We begin with a nanobody, a single antibody domain of 114 residues, set against phosphoribosylglycinamide formyltransferase from Leptospiraceae, an enzyme of purine synthesis; the chain shown may be only one domain of it. Everything here, the structures as well as whether a change helps or hurts binding, is computed, and no experiment has checked it. Residues are numbered straight along each chain.

The target reads: MARIVALASGKGTNFRALLEAAAEGRIFEAEFVGLVVDRPHTGAEEAAHEAGIECTVVDYKSFASRKEYDQAFAKAVADYAPDLIVAAGYMRILDDDFVRSYPNRILNIHPSLLPAFPGLHAQRQALEYGVKVSGCTVHFVDEGLDSGPIVVQRAVSVPEGADEAQLTALIRSVEHESYIEAVSLFCEGRLRFDDRRVVILPGREE

The starting binder reads: QVQLQESGGGLVQAGGSLRLSCAASGSSISNFSLGWYRQAPGKQREFVAISTPLENVEAGSVKGRFTISRDNAKNTVYLQMNSLEPEDTAVYYCNVNRGVDDYWGQGTQVTVSA

Co-folded model of the target and the binder:
Amino acid sequence: MARIVALASGKGTNFRALLEAAAEGRIFEAEFVGLVVDRPHTGAEEAAHEAGIECTVVDYKSFASRKEYDQAFAKAVADYAPDLIVAAGYMRILDDDFVRSYPNRILNIHPSLLPAFPGLHAQRQALEYGVKVSGCTVHFVDEGLDSGPIVVQRAVSVPEGADEAQLTALIRSVEHESYIEAVSLFCEGRLRFDDRRVVILPGREE
Amino acid sequence: QVQLQESGGGLVQAGGSLRLSCAASGSSISNFSLGWYRQAPGKQREFVAISTPLENVEAGSVKGRFTISRDNAKNTVYLQMNSLEPEDTAVYYCNVNRGVDDYWGQGTQVTVSA
């Protein structure tokens, strides 16, 4: 039974999708034990409450320094004793010491086919470049920008005439299942790390 | 293969309304993203609205006037167009996005007279 903590800053749509999948029995051997948010009054906090999941608010604005925030954030996460951390719309850069404390234990989803278009506004970057195919990537977080080992990628075509809003909606339409797949693989023990590569092991039985 | 059939286009006076339909065959649309695009003479095709399994999005230029909806039981997507303006005159195309593949209908003409 893997203990999962989610991180969010806003609406928490991927977080809601993960909770719904778990409640429907589509993520085996998983328990969501907490949500940590960096501000009060988020949609993610509402989702946690509705699901009976504990939520810890580490309000970034209430700290005198980034260092004090990072320490409080790390403690809030550590108090849940997670096996896996899922970043689901968490908008701040994770502290390097925090990342190093959870090697191959922090997942993130990015709205491009990494390594293309890292960082902010990935959909805008894709459209401006003129790619005909984009998508999303679920990857482990390392100290680099969107550079950690990749678990799942899902592609979408970019139709002629598409704009940023449409591409965002298309990519979002495959994000939830992509994240559910990656979390399920982790919780089932089907991920083996070979240097920076992730090898997906076969399932044991139906 | 998904096949798309648009209908509901026509001539309408400014301020009027039309409802476009896009009937899909060959597969259920419940897991697909379907959208409407338009192309006026001499202009590039532009996004109008999309319905994904998760959400509906209308382009900023038509938001508040056009609404996309779907009926999975009828395998059909609709575009309700209200408060039509002459600038809305175009051929309206239905598109289905299925992963890395997308398919287009033949189009239906909408003409808005002053």
């Amino acid at each position: 039974m893997a203990r999962i903590v989610a991180l969010a800053s806003g609406k928490g749509t991927n977080f809601r999708a993960l909770l719904e999948a778990a409640a429907e029995g589509r993520i085996f051997e998983a328990e969501f034990v907490g949500l940590v948010v960096d501000r009060p009054h988020t949609g993610a906090e509402e989702a946690a409450h509705e699901a009976g999941i504990e939520c810890t608010v580490v309000d970034y604005k209430s700290f005198a320094s980034r260092k004090e925030y990072d320490q409080a954030f790390a403690k809030a996460v550590a108090d849940y004793a997670p096996d896996l951390i899922v970043a689901a719309g968490y908008m701040r850069i994770l502290d390097d010491d925090f990342v190093r404390s959870y090697p191959n234990r922090i997942l993130n989803i990015h709205p491009s086919l990494l390594p293309a278009f890292p960082g902010l506004h990935a959909q805008r970057q894709a459209l401006e470049y003129g790619v005909k195919v984009s998508g999303c990537t679920v990857h482990f977080v390392d100290e680099g920008l969107d550079s950690g080992p990749i678990v799942v990628q899902r592609a979408v075509s970019v139709p002629e005439g598409a704009d940023e809003a449409q591409l965002t909606a298309l990519i979002r339409s495959v994000e939830h299942e992509s994240y559910i797949e990656a979390v399920s693989l982790f919780c089932e023990g089907r991920l083996r790390f070979d240097d920076r590569r992730v090898v997906i092991l076969p399932g044991r039985e139906e | 293969q998904v096949q798309l059939q648009e209908s509901g286009g026509g001539l309408v006076q400014a301020g009027g309304s039309l409802r476009l339909s896009c009937a899909a065959s060959g597969s259920s649309i419940s897991n697909f993203s379907l959208g409407w695009y338009r192309q006026a003479p001499g202009k590039q095709r532009e996004f109008v609205a999309i319905s994904t399994p998760l959400e509906n999005v209308e382009a900023g230029s038509v938001k508040g006037r056009f609404t996309i909806s779907r009926d999975n039981a009828k395998n059909t997507v609709y575009l309700q167009m209200n408060s039509l303006e002459p600038e809305d005159t175009a051929v309206y195309y239905c598109n289905v996005n299925r992963g890395v593949d997308d398919y287009w209908g033949q189009g239906t003409q909408v003409t808005v007279s002053a």

The nanobody sits across a target helix running from Ala165 to His176, a neighboring strand at Ala155 to Ser157, and the loop between them. Its second binding loop, CDR2, lies along the helix: Ile50 touches Gln166 and Leu170, Thr52 reaches Ala169 and Ser173, Leu54 covers Arg172, Ser173 and His176, and Glu55 forms a salt bridge with Arg172. CDR3 meets the strand. There the side chain of Asn97 hydrogen-bonds to Ser157, including its backbone, Gly99 pairs with Ser157 backbone to backbone, and Val100 rests on Ala155. Framework residues Tyr37, Phe47 and Trp104 hold the loop, around Pro159 and Gly161. This design is our first parent, and each candidate is judged against the parent of the moment.

The first candidate puts isoleucine in place of Ser33, in CDR1. The swap likely makes a much looser binder than the parent, which stays. Ser33 only grazes the target's Leu170 and Ser173. With isoleucine there, the model no longer settles on a trustworthy placement, so there are no contacts to read. Perhaps the added bulk is hard to fit in this setting.

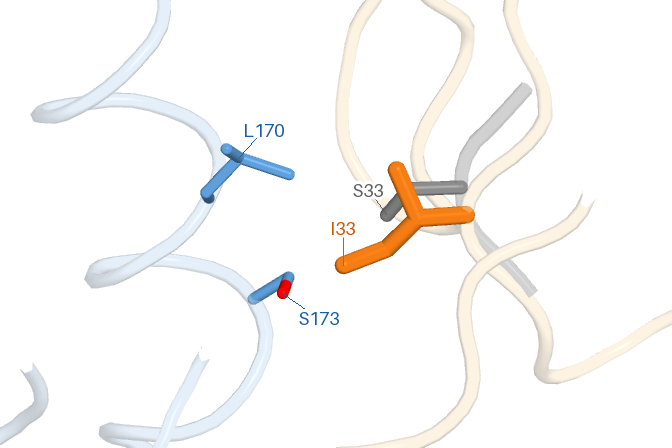
Isoleucine (orange) in place of Ser33 (gray), near the target's Leu170 and Ser173 (blue). Throughout, dashed lines are the polar contacts of just the one model drawn; the text follows the consensus of the predictions, so the two can differ.

Next, asparagine in place of Leu54, in CDR2. With this swap, the target is predicted to be engaged less well than by the parent, so the parent stays. Leucine lies against Arg172, Ser173 and His176. Asparagine trades that for a hydrogen bond to the backbone of Arg172. The likely reason is lost greasy surface, which one polar contact doesn't repay.

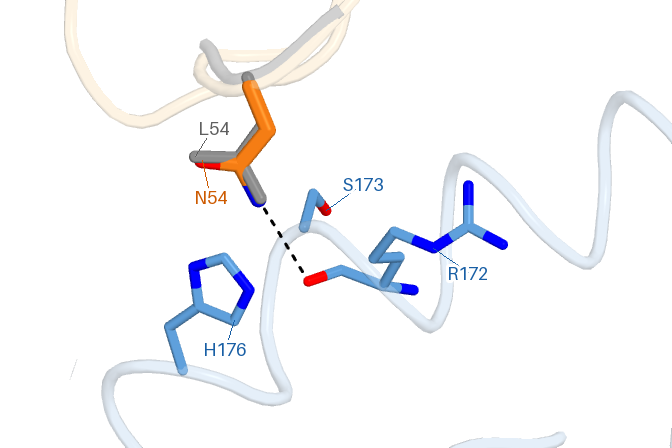
Asparagine in place of Leu54, near the target's Arg172, Ser173 and His176.

Now to CDR3, with isoleucine in place of Val100. Predicted binding is on a par with the parent, and the parent is kept. Valine rests on the target's Ala155, and so does isoleucine. The two side chains are both greasy and differ by one carbon, which probably explains why so little changes.

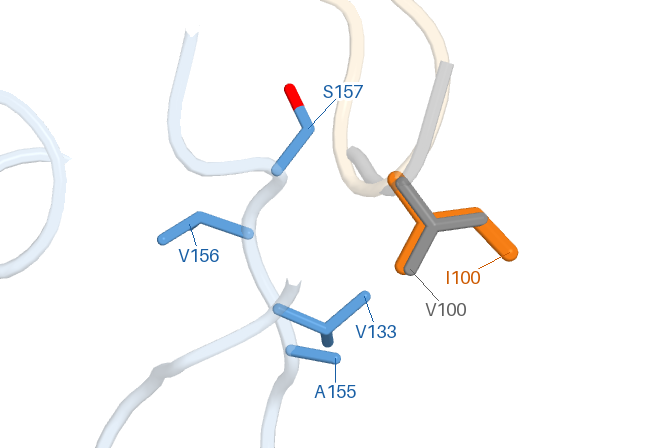
Isoleucine in place of Val100, near the target's Val133, Ala155, Val156 and Ser157.

Staying in CDR3, we put histidine in place of Asn97. This likely makes a looser binder than the parent, and it isn't carried forward. Asn97 holds Ser157 by hydrogen bonds and touches Leu170. Histidine keeps Leu170 and adds Pro159, but those bonds are gone. Asp102 picks up a hydrogen bond to Ser157, while Phe47 loses its backbone pairing with Gly161. The ring seems a poor stand-in for the compact amide.

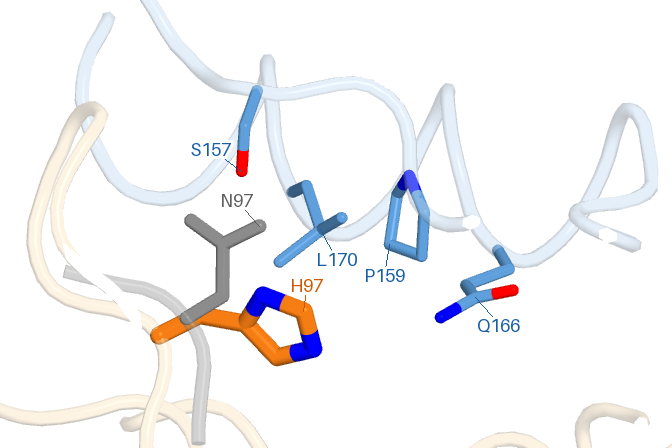
Histidine in place of Asn97, near the target's Ser157, Pro159, Gln166 and Leu170.

Back in CDR2, the next candidate has tryptophan in place of Glu55. The target is predicted to be engaged far less well than by the parent, which remains. Glu55 carries a negative charge and pairs with the positive Arg172. Tryptophan has no charge to offer, and the model finds no dependable placement for the candidate. Losing that charge pair is the simplest explanation.

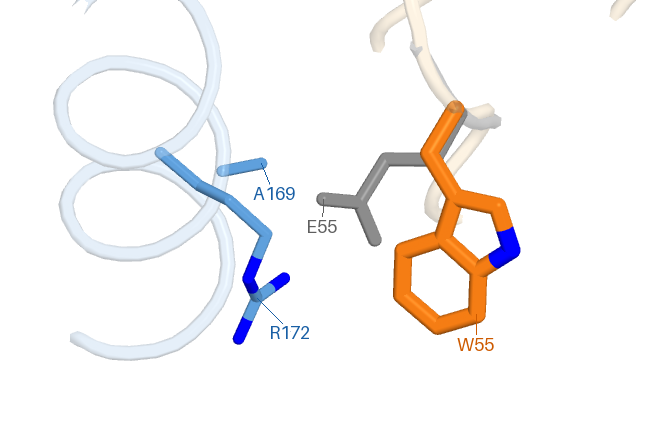
Tryptophan in place of Glu55, laid onto the earlier design's pose near the target's Ala169 and Arg172.

We return to CDR1 with tyrosine in place of Ser33. Predicted binding shows a large loss relative to the parent, so the parent stays. The serine makes only glancing contact with Leu170 and Ser173, and with tyrosine the predicted placement again becomes unreliable. A large ring may simply be too much here, though without a dependable pose that stays a guess.

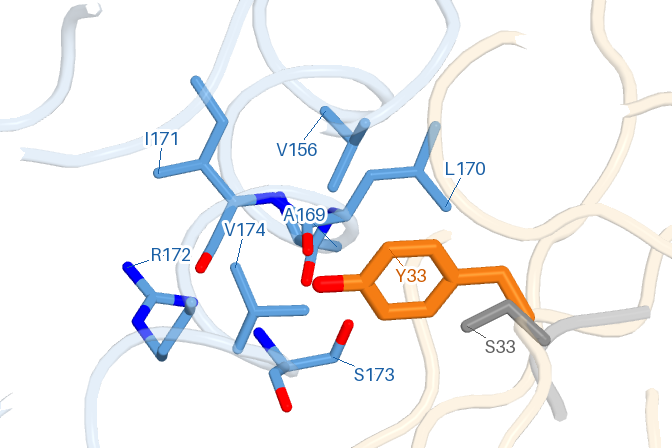
Tyrosine in place of Ser33, laid onto the earlier design's pose near target residues including Leu170, Arg172 and Ser173.

The next candidate carries three swaps at once: alanine in place of Ser33, aspartate in place of Pro53, and phenylalanine in place of Asp102. Together they likely make a looser binder than the parent, which is kept. Ala33 and Asp53 still only brush the helix, at Leu170 and Ser173 respectively. Phe102, in CDR3, now rests on Ser157, where the aspartate merely skimmed it and Pro159. Elsewhere, Tyr37 lets go of Gly161, Leu54 of Ser173, and Glu55 loses its packing on Arg172. Nothing here separates the three, so none can be blamed alone.

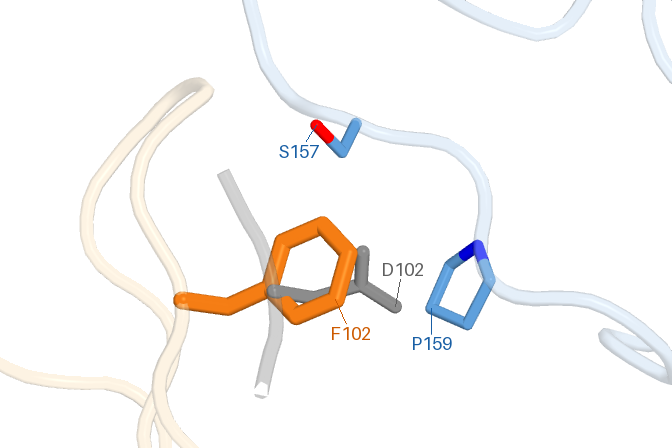
Phenylalanine in place of Asp102, near the target's Ser157 and Pro159.

Another triple follows: isoleucine in place of Ser33, isoleucine in place of Asn56, and glutamine in place of Asn97. With all three, the target is predicted to be engaged better than by the parent, and this candidate becomes the new parent. Ile33 now lies against Leu170. Residue 56, in CDR2, has no steady contact with the target before or after. Gln97 keeps a hydrogen bond to the backbone of Ser157 and packs on that residue, though it gives up Leu170. Val100 also gains a hydrogen bond through its own backbone to Ser157. The packing losses at Tyr37, Leu54 and Glu55 match those of the previous candidate, so they don't decide the matter by themselves. Isoleucine at 33 fared badly alone, so its partners seem to matter, but we can't say which.

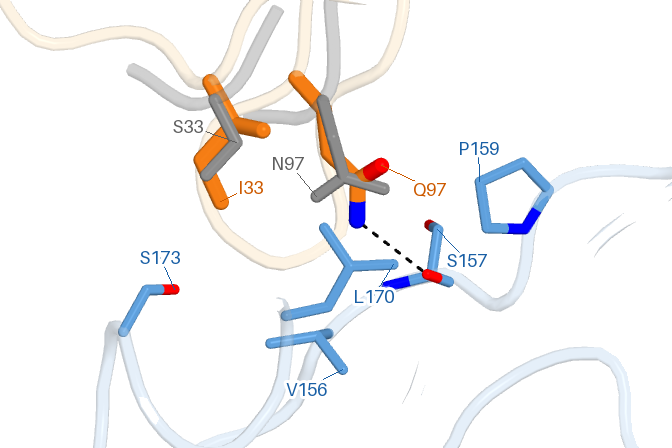
Glutamine in place of Asn97 and isoleucine in place of Ser33, near target residues including Ser157, Leu170 and Ser173.

On this new parent, we try threonine in place of Gly99, in CDR3. Predicted binding suffers a large loss relative to the parent, which stays. Gly99 has no side chain and pairs with Ser157 backbone to backbone. With threonine the model can't place the binder with confidence. An added side chain probably crowds a spot where the two backbones need to come close.

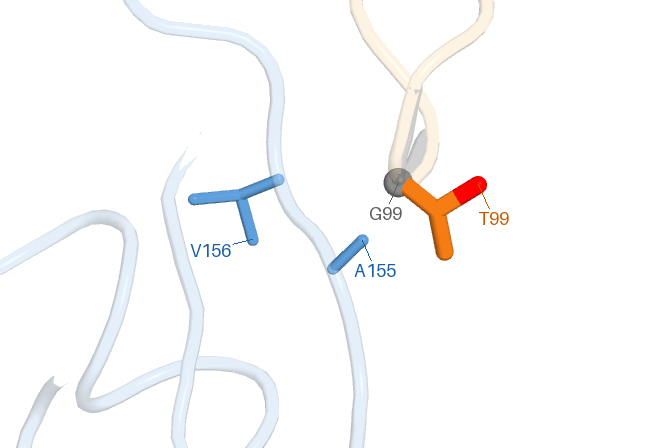
Threonine in place of Gly99, near the target's Ala155 and Val156.

Two swaps near the end of CDR3 come next, starting with glutamine in place of Asp102. It likely makes a tighter binder than the parent, and it is carried forward. The aspartate only skims Ser157, whereas glutamine packs on it. Tyr37 loses its packing on Gln166 in exchange. A longer, uncharged but still polar side chain seems to suit this serine.

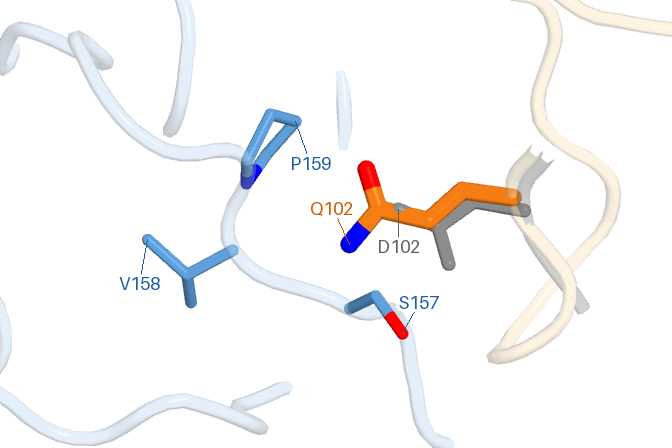
Glutamine in place of Asp102, near the target's Ser157, Val158 and Pro159.

Then its neighbor, with serine in place of Asp101. The target is predicted to be engaged about as well as by the parent, and the parent is kept. Both side chains just graze Ser157. With so little contact to gain or lose, a flat result is what we might expect.

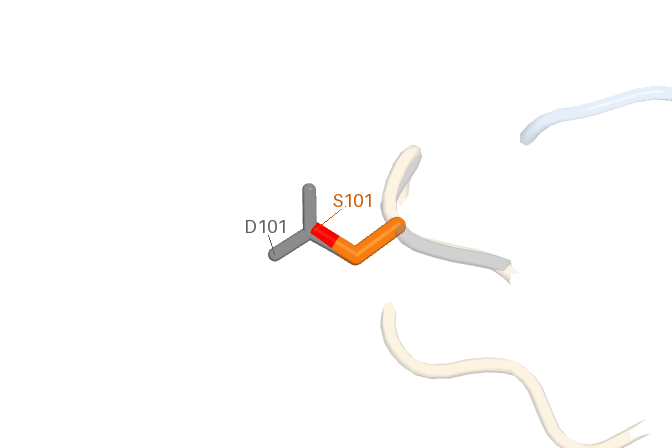
Serine in place of Asp101, with no target residue close enough to be drawn.

We revisit CDR2 with phenylalanine in place of Glu55. The predicted result is a large loss relative to the parent, which stays. In this parent Glu55 packs on Ala169 and keeps its salt bridge with Arg172. Phenylalanine, like tryptophan before it, can't supply the negative charge, and again no reliable placement emerges.

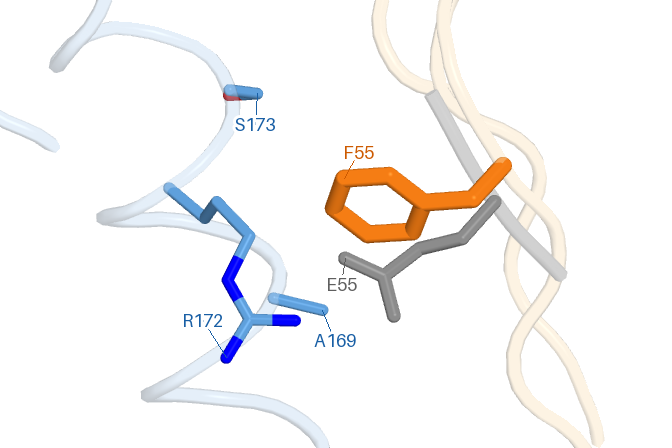
Phenylalanine in place of Glu55, near the target's Ala169, Arg172 and Ser173.

In CDR1, valine now takes the place of Ile33. The swap likely makes a tighter binder than the parent, so it becomes the new parent. Valine still lies against Leu170, and Gln97 now touches Leu170 as well. The slightly smaller side chain may leave room for both.

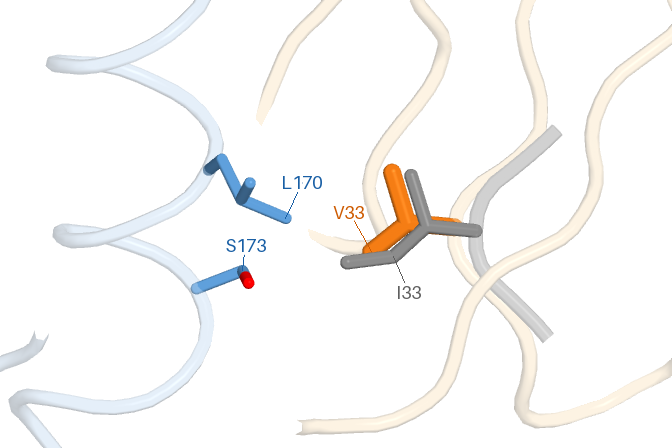
Valine in place of Ile33, near the target's Leu170 and Ser173.

Back to CDR2, with tyrosine in place of Ile50. The target is predicted to be engaged far less well than by the parent, and the parent stays. On paper this is puzzling: isoleucine packs on Gln166, while tyrosine packs on Gln166 and Leu170 and adds a hydrogen bond to Gln166. Arg45, in the framework, does lose its contact with Glu160. The listed contacts don't account for so large a drop; the bulk of the ring may carry a cost they don't show.

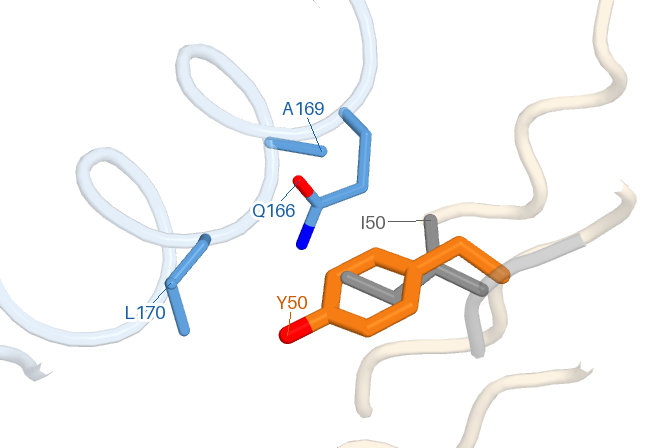
Tyrosine in place of Ile50, near the target's Gln166, Ala169 and Leu170.

Next is tryptophan in place of Val100, in CDR3. Predicted binding falls well short of the parent, which is kept. Valine packs on Ala155 and Val156, and its backbone bonds to Ser157. Tryptophan keeps the backbone bond but loses both packing contacts. Its side chain is probably too large for this place.

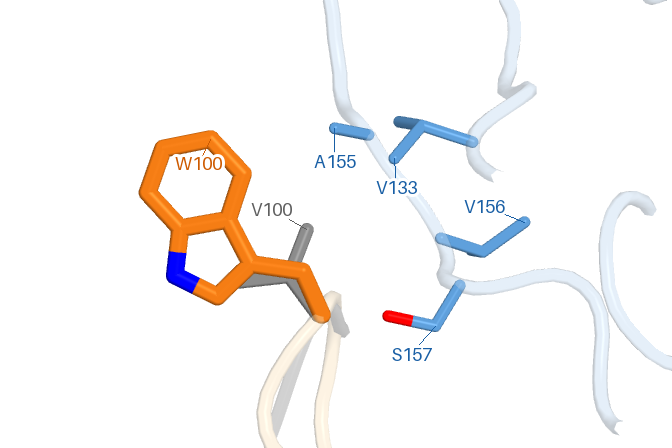
Tryptophan in place of Val100, near the target's Val133, Ala155, Val156 and Ser157.

At the same position, we try serine in place of Val100. This likely makes a looser binder than the parent, and the parent stays. Once more the backbone bond to Ser157 survives while the packing on Ala155 and Val156 disappears. Serine is small enough, but it is polar and offers little greasy surface to those two residues.

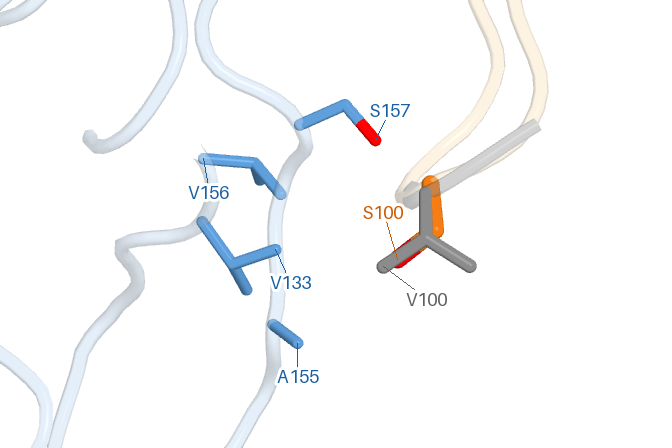
Serine in place of Val100, near the target's Val133, Ala155, Val156 and Ser157.

So the best design overall is the parent set by valine at 33. It differs from the start by Val33, Ile56, Gln97 and Gln102, and is predicted to bind far better than the start.

The final binder reads: QVQLQESGGGLVQAGGSLRLSCAASGSSISNFVLGWYRQAPGKQREFVAISTPLEIVEAGSVKGRFTISRDNAKNTVYLQMNSLEPEDTAVYYCNVQRGVDQYWGQGTQVTVSA

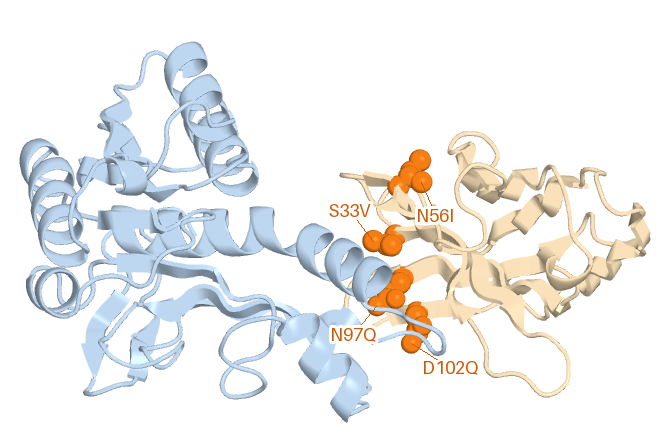
The whole final complex, target in pale blue and binder in pale orange, with the changed side chains as orange spheres.

What does this target want from a binder? Along the helix, the predictions favor a negative charge at 55 to meet Arg172, with large aromatics avoided there. They favor leucine over asparagine at 54, and isoleucine over tyrosine at 50. At 33, a modest greasy side chain against Leu170 looks best, valine ahead of isoleucine, but only in the later background; on the starting design, isoleucine and tyrosine both did badly.

Along the strand, they favor a side chain at 97 that can hydrogen-bond to the backbone of Ser157. Asparagine and glutamine both do so, histidine doesn't, and glutamine's own share of the gain is unproven because it arrived with two other swaps. Position 99 should stay glycine rather than threonine. Position 100 wants a mid-sized greasy side chain, valine or isoleucine, neither as bulky as tryptophan nor as polar as serine. Glutamine is favored over aspartate at 102, while 101 seems indifferent to aspartate or serine. Tyr37, Phe47 and Trp104 hold the loop throughout, but no swap tests them, so the cautious course is to leave them alone.